The target is cytochrome b-c1 complex subunit 7 from flowering plants (Mesangiospermae).

Target sequence: MSSLLKSFVDPKKNWLAALHMKTLSRRLRKYGLRYDDLYDPYYDLDVKETLNRLPTEIVDARNQRLKRAMDLSMKHEYLPENLQAMQTPFRGYLKDMLALVKKERAEREALGALPLYQRTIP

Starting nanobody binder, numbered sequentially along the chain: QLQLVESGGGLVQAGGSMRLSCAASRNLRGYVVGWHRQAPGKQRELVAKILVGVTSYADSVKGRFTISRDNTKNTVYLQMNSLKVEDTAVYYCAALNFLTFEFYWGQGTQVTVSS

Predicted starting complex, target first:
Amino acid sequence: MSSLLKSFVDPKKNWLAALHMKTLSRRLRKYGLRYDDLYDPYYDLDVKETLNRLPTEIVDARNQRLKRAMDLSMKHEYLPENLQAMQTPFRGYLKDMLALVKKERAEREALGALPLYQRTIP
Amino acid sequence: QLQLVESGGGLVQAGGSMRLSCAASRNLRGYVVGWHRQAPGKQRELVAKILVGVTSYADSVKGRFTISRDNTKNTVYLQMNSLKVEDTAVYYCAALNFLTFEFYWGQGTQVTVSS
């Protein structure tokens, strides 16, 4: 469980969790990012597989948001305030597919199968 | 915290190639990682950035430099091809976490391109 998730399940920190989510929302809006955009396929093969299975329209939009955020960062700028207000930083797109990918991997490992990316044939 | 160590710099002839490495002390999840350079008497300038597999480059290096990551080694690379004398600089790795705004520099590696 990530340290961020542990913070959200701690009863002593419910008001801190709400403040943290507000702060996170504000930071993501400044760059036009969604939280799901920051799941990294370089560090998580389940995320890599998830992105490979998602519709190309969703993946293209993710990549466009990432490129825009990098361009803003290079200029030391943020989105205009009216565009920041239009962002939906917590509207996700990974959850259902990522859960499916993780379930399939766990099932293969329980059966002793090699990871999918190492298989040479369908 | 996060430590960044650059390596791979040195002397190279114009037209040559060189690969710089930036080794991180821990996972770079959530970080944008960039290469900057500072030539003598000049301000530090951004060269390349990578975030979650999406890359961006300064116009002066487009087509010649490639930034990439090794997903098993917490390492970011800068492949520099068709090097020019004006590429001579100290090259710095930098990382910024977009969620916490924590920011870190490496100590730099010298690249010298001779004609």

All structures and binding outcomes here are computed predictions, not laboratory measurements.

Problem: Weaker or stronger: the binder with F98L in CDR3?

Solution: Neither, by prediction. F98 rests against target Y31, L33 and S73, whereas leucine only grazes target R27, and binder V52 loses its contact with target P41. The contacts do not explain why these losses cost so little. The starting design remains the running best.

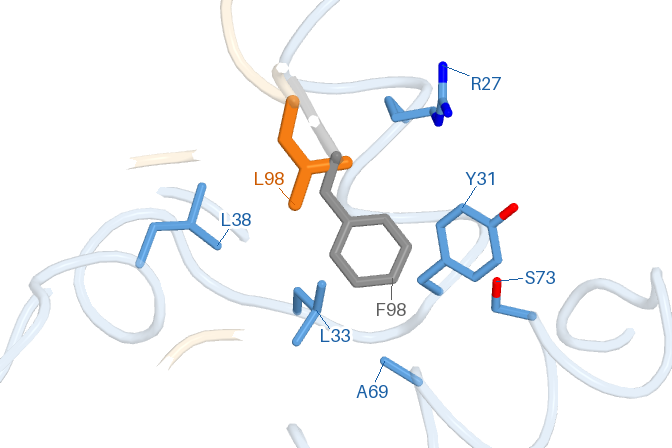
F98L near target R27, Y31, L33 and S73, with the old side chain gray, the new one orange and target residues blue. Only one of the repeated predictions is pictured each time, with dashes for its possible hydrogen bonds; the text goes by what most predictions agree on, which may be fewer bonds.

Problem: Does L51F in CDR2 make this binder stickier to the target?

Solution: Yes, it is predicted to be stickier. Both side chains lie against target L66 and M70, and binder V52 again loses target P41. The larger aromatic ring may cover this hydrophobic helix surface more fully. L51F is carried forward.

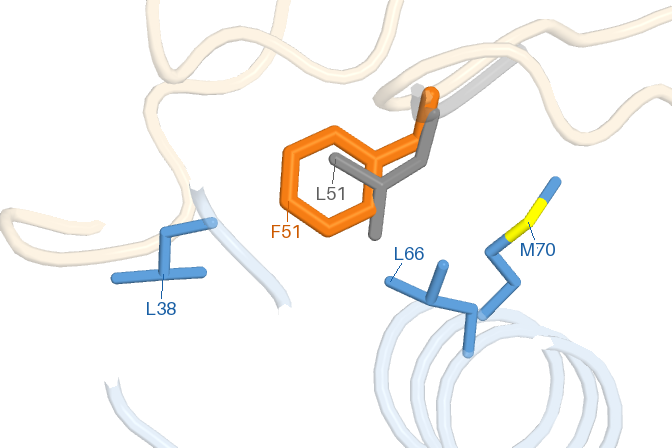
L51F with target L38, L66 and M70.

Problem: Rank F98P against the running best: which binds the target more strongly?

Solution: The running best, by a wide predicted margin. Its F98 touches target Y31 and L33, while the proline variant cannot be placed reliably. Since leucine is tolerated here in the starting design, proline's restriction of the CDR3 backbone is a likelier cause than loss of the ring.

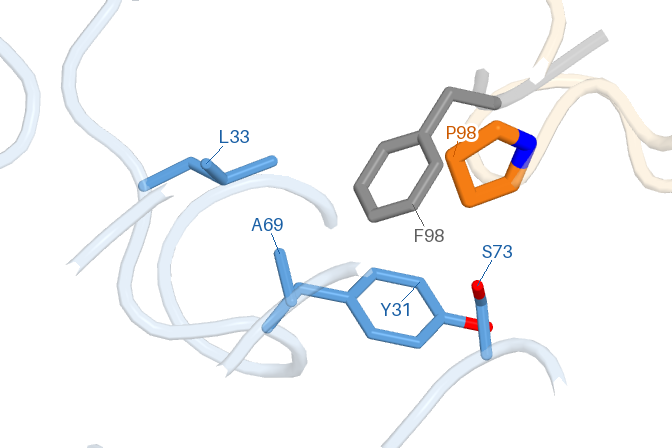
F98P with target Y31, L33, A69 and S73.

Problem: How is the thermodynamic favourability of binding affected by K49L in CDR2?

Solution: It goes down in the prediction. Leucine keeps lysine's contacts with target M70 and M74, and binder L99 gains target L38, so lost packing is not the evident cause. Lysine's positive charge may matter near the acidic target D71. K49 stays.

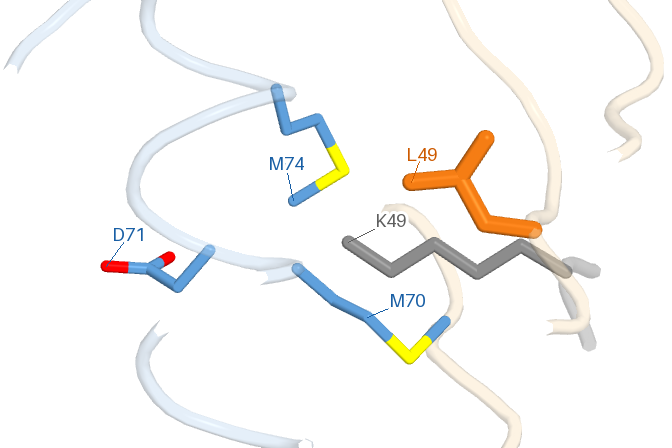
K49L with target M70, D71 and M74.

Problem: Is the binder weaker or stronger with N27Y in CDR1?

Solution: Weaker, as modelled. Either residue meets target Y43, and the variant adds contacts from binder F51 to target L33 and binder L99 to target L38. These gains leave the decline unexplained, and the swap is dropped.

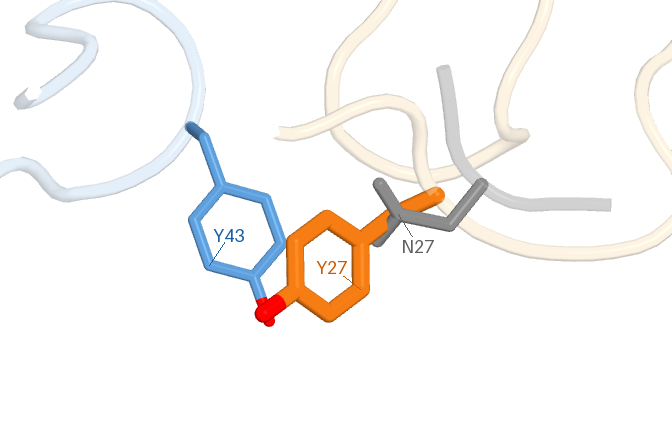
N27Y with target Y43.

Problem: Does S56F in CDR2 make the binder stickier?

Solution: No, it is predicted to be far less sticky. Serine only brushes target M70, and with phenylalanine no dependable binding arrangement emerges. A bulky hydrophobic ring may suit this spot poorly, as the target helix also carries charged residues. The running best is unchanged.

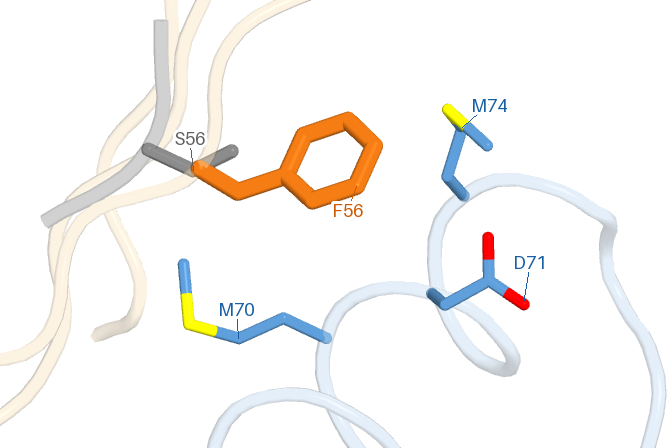
S56F with target M70, D71 and M74.

Problem: Which binds more strongly, the running best or its CDR1 variant R29Y?

Solution: The running best is predicted to bind much more strongly. R29 lies along target Y43. Tyrosine could in principle stack with that ring, but the variant has no reliably modelled complex. Arginine's charge or reach may be needed, and it stays.

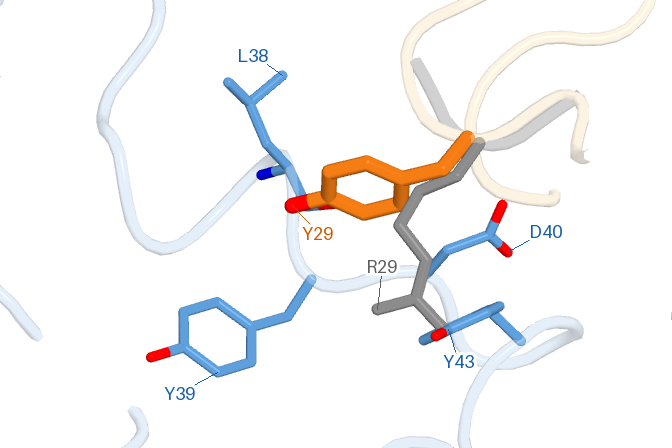
R29Y with target L38, Y39, D40 and Y43.

Problem: What does R29M do to the thermodynamic favourability of binding?

Solution: Computed favourability falls sharply. Arginine's contact with target Y43 gives way to an uncertain placement of the binder. Methionine is long and flexible but neutral, so both trials at this position suggest a role for arginine's charged tip, perhaps because target D40 is nearby. R29 is kept.

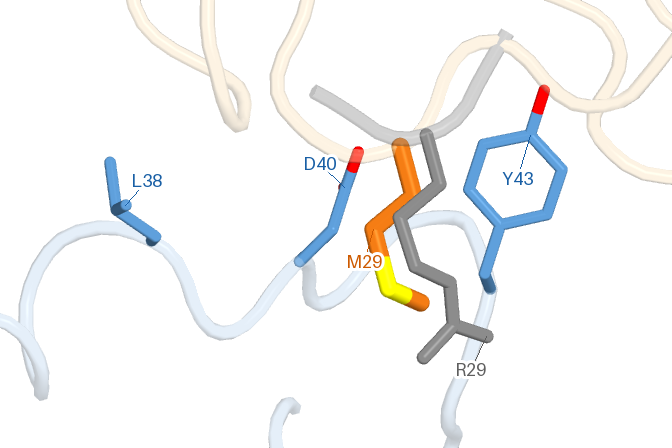
R29M with target L38, D40 and Y43.

Problem: Weaker or stronger: the binder with S56D?

Solution: Much stronger, by prediction. Where serine skims target M70, aspartate sits against target K67, and binder V32 gains a contact with target M74. A negative charge beside lysine plausibly helps, although no salt bridge is modelled. A position that rejects phenylalanine can thus still reward different chemistry. S56D joins L51F in the running best.

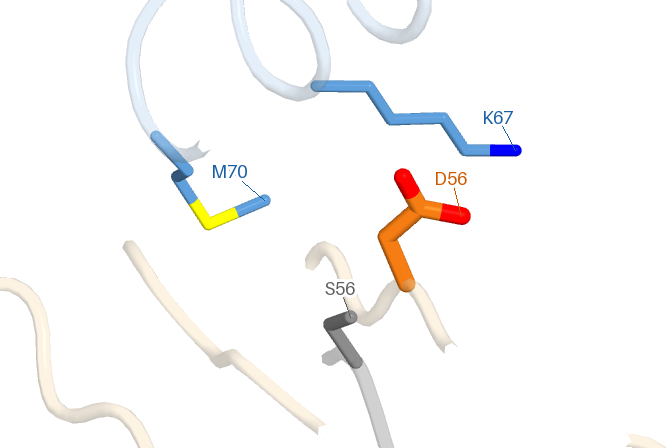
S56D with target K67 and M70.

Problem: Is the binder stickier to the target with N27V?

Solution: No, it is predicted to be about equally sticky. In the running best, N27 now forms a hydrogen bond with target Y43, which valine hardly reaches. That bond seems to add little, perhaps because water can replace it. The swap is not adopted.

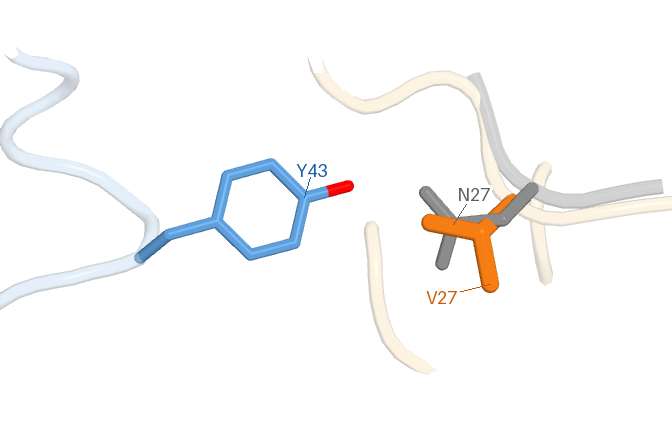
N27V with target Y43.

Problem: Rank V52R in CDR2 against the running best: which binds more strongly?

Solution: The running best has far stronger predicted binding. V52 nestles against target D40 and L66, while the arginine variant finds no convincing fit. Pairing arginine with that aspartate looks attractive, but the site may lack room for so long a side chain. V52 stays.

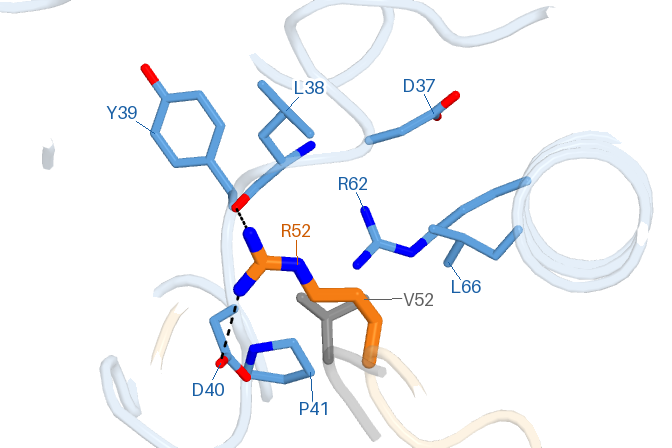
V52R with target D37, D40, R62 and L66.

Problem: How does G34I in CDR1 affect the thermodynamic favourability of binding?

Solution: It drops steeply in the prediction. Glycine makes only glancing contact with target M74, and the isoleucine variant's position on the target is uncertain. A side chain that branches next to the backbone may disturb the local structure. The swap is discarded.

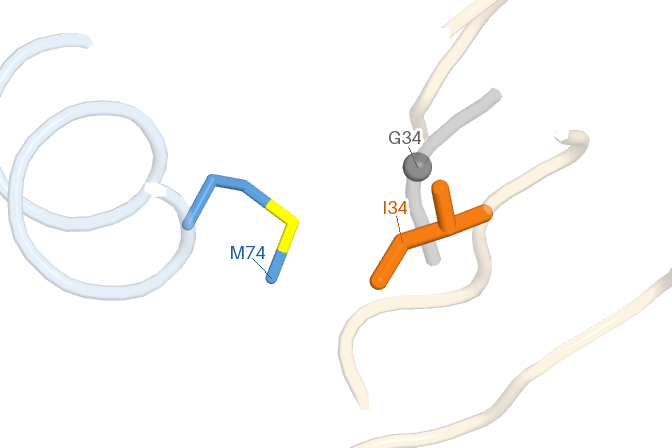
G34I with target M74.

Problem: Does V52Y leave binding weaker or stronger?

Solution: Far weaker, as modelled. Tyrosine keeps valine's contacts with target D40 and L66, adds target L38 and Y39, and makes a backbone hydrogen bond with target R62. Meanwhile, binder F51 loses target L38. As with arginine, bulk may be the trouble, here gaining contacts at a neighbour's expense. Valine is retained.

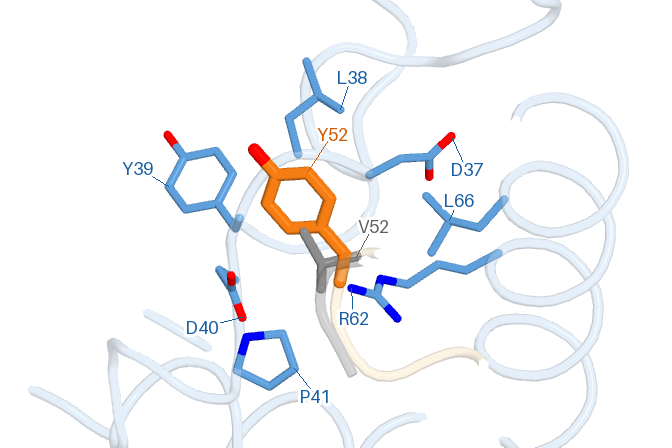
V52Y with target L38, Y39, D40, R62 and L66.

Problem: Does G34W make this binder stickier?

Solution: No, it is predicted to be less sticky. Tryptophan presses against target M74, which glycine scarcely meets. Binder K49 also gains that methionine, and binder N71 forms a hydrogen bond to the backbone of target Y42. These gains do not explain the result, but both swaps here suggest that the local structure prefers glycine, which stays.

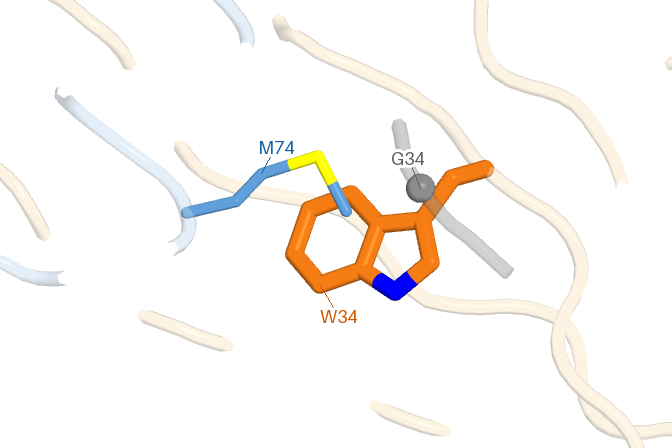
G34W with target M74.

Problem: Between F103W in CDR3 and the running best, which binds more strongly?

Solution: The running best, according to the prediction. F103 touches target M74 and H76, while tryptophan keeps only the methionine. Binder F51 loses target L38, binder F101 loses target R27, and binder D56 comes close to the like-charged target D71. The larger ring may shift the interface, at a cost that outweighs new contacts from binder K49 to target M74 and binder N71 to the backbone of target Y42. F103 is kept.

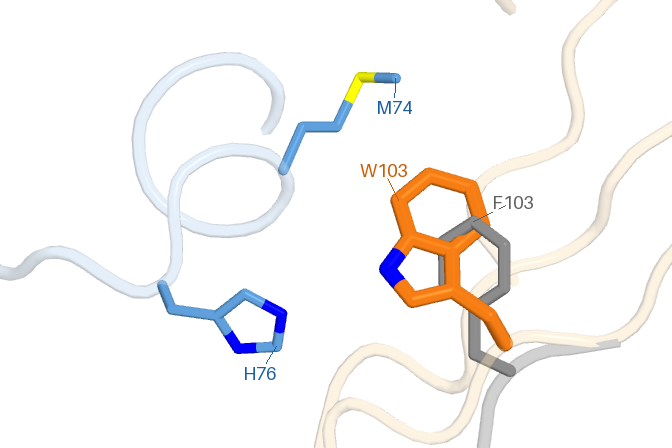
F103W with target M74 and H76, the old binder overlaid on the new pose.

Problem: How is the thermodynamic favourability of binding affected by L96F in CDR3?

Solution: Computed favourability rises greatly. Leucine contacts target S73, and phenylalanine keeps that contact while reaching target Y31. Binder L46 gains target K75 and binder F101 gains target K30, though binder V54 loses target N63. The ring probably extends the aromatic cluster that binder F98 and F101 form around target Y31. L96F is carried forward.

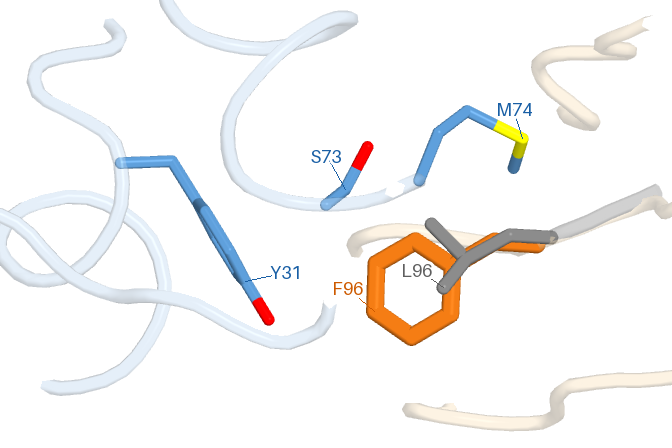
L96F with target Y31, S73 and M74.

Problem: Weaker or stronger: the binder with D56E?

Solution: Weaker, by prediction. Both acids lie against target K67, and binder F101 gains target Y78, so the contacts offer no clear cause. With charge unchanged, the shorter aspartate may position its carboxylate better or give up less flexibility on binding. D56 stays.

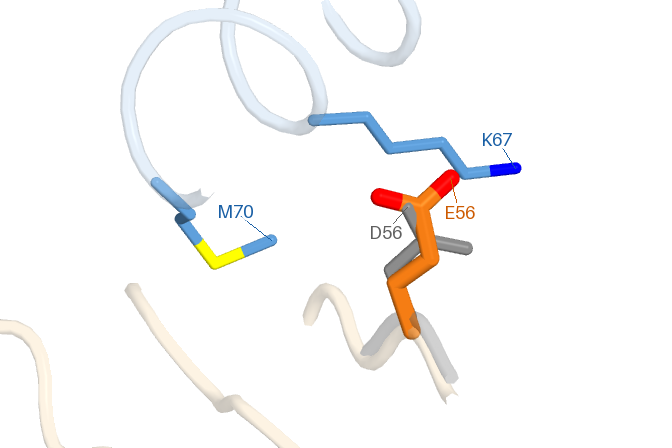
D56E with target K67 and M70.

The best design overall carries L51F, S56D and L96F. It has a confidently modelled interface and is predicted to bind far better than the starting nanobody.

Final sequence: QLQLVESGGGLVQAGGSMRLSCAASRNLRGYVVGWHRQAPGKQRELVAKIFVGVTDYADSVKGRFTISRDNTKNTVYLQMNSLKVEDTAVYYCAAFNFLTFEFYWGQGTQVTVSS

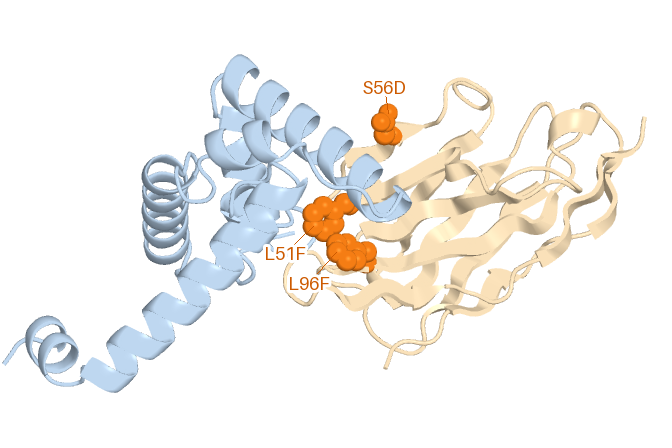
The whole final complex, with the target pale blue, the binder pale orange and the side chains changed by L51F, S56D and L96F as orange spheres.

For this target, the predictions favour hydrophobic cover along the helix bearing L66, M70 and M74, supplied by binder F51, V52, V54, V32, L46 and F103. They also favour aromatic rings around target Y31, from binder F96, F98 and F101, although leucine can stand in at 98 in the starting design. The preferred charges are a short acid at binder 56 beside target K67, lysine at binder 49, which forms a salt bridge with target D71 in the final complex, and arginine at binder 29 against target Y43.

On the binder, the predictions disfavour large residues at 52, isoleucine or tryptophan in place of G34, proline at 98, phenylalanine or glutamate at 56, tyrosine at 27 and tryptophan at 103. Extra contacts alone are a poor guide: added bulk improves predicted binding where leucine becomes phenylalanine beside hydrophobic or aromatic target residues, but often weakens it elsewhere.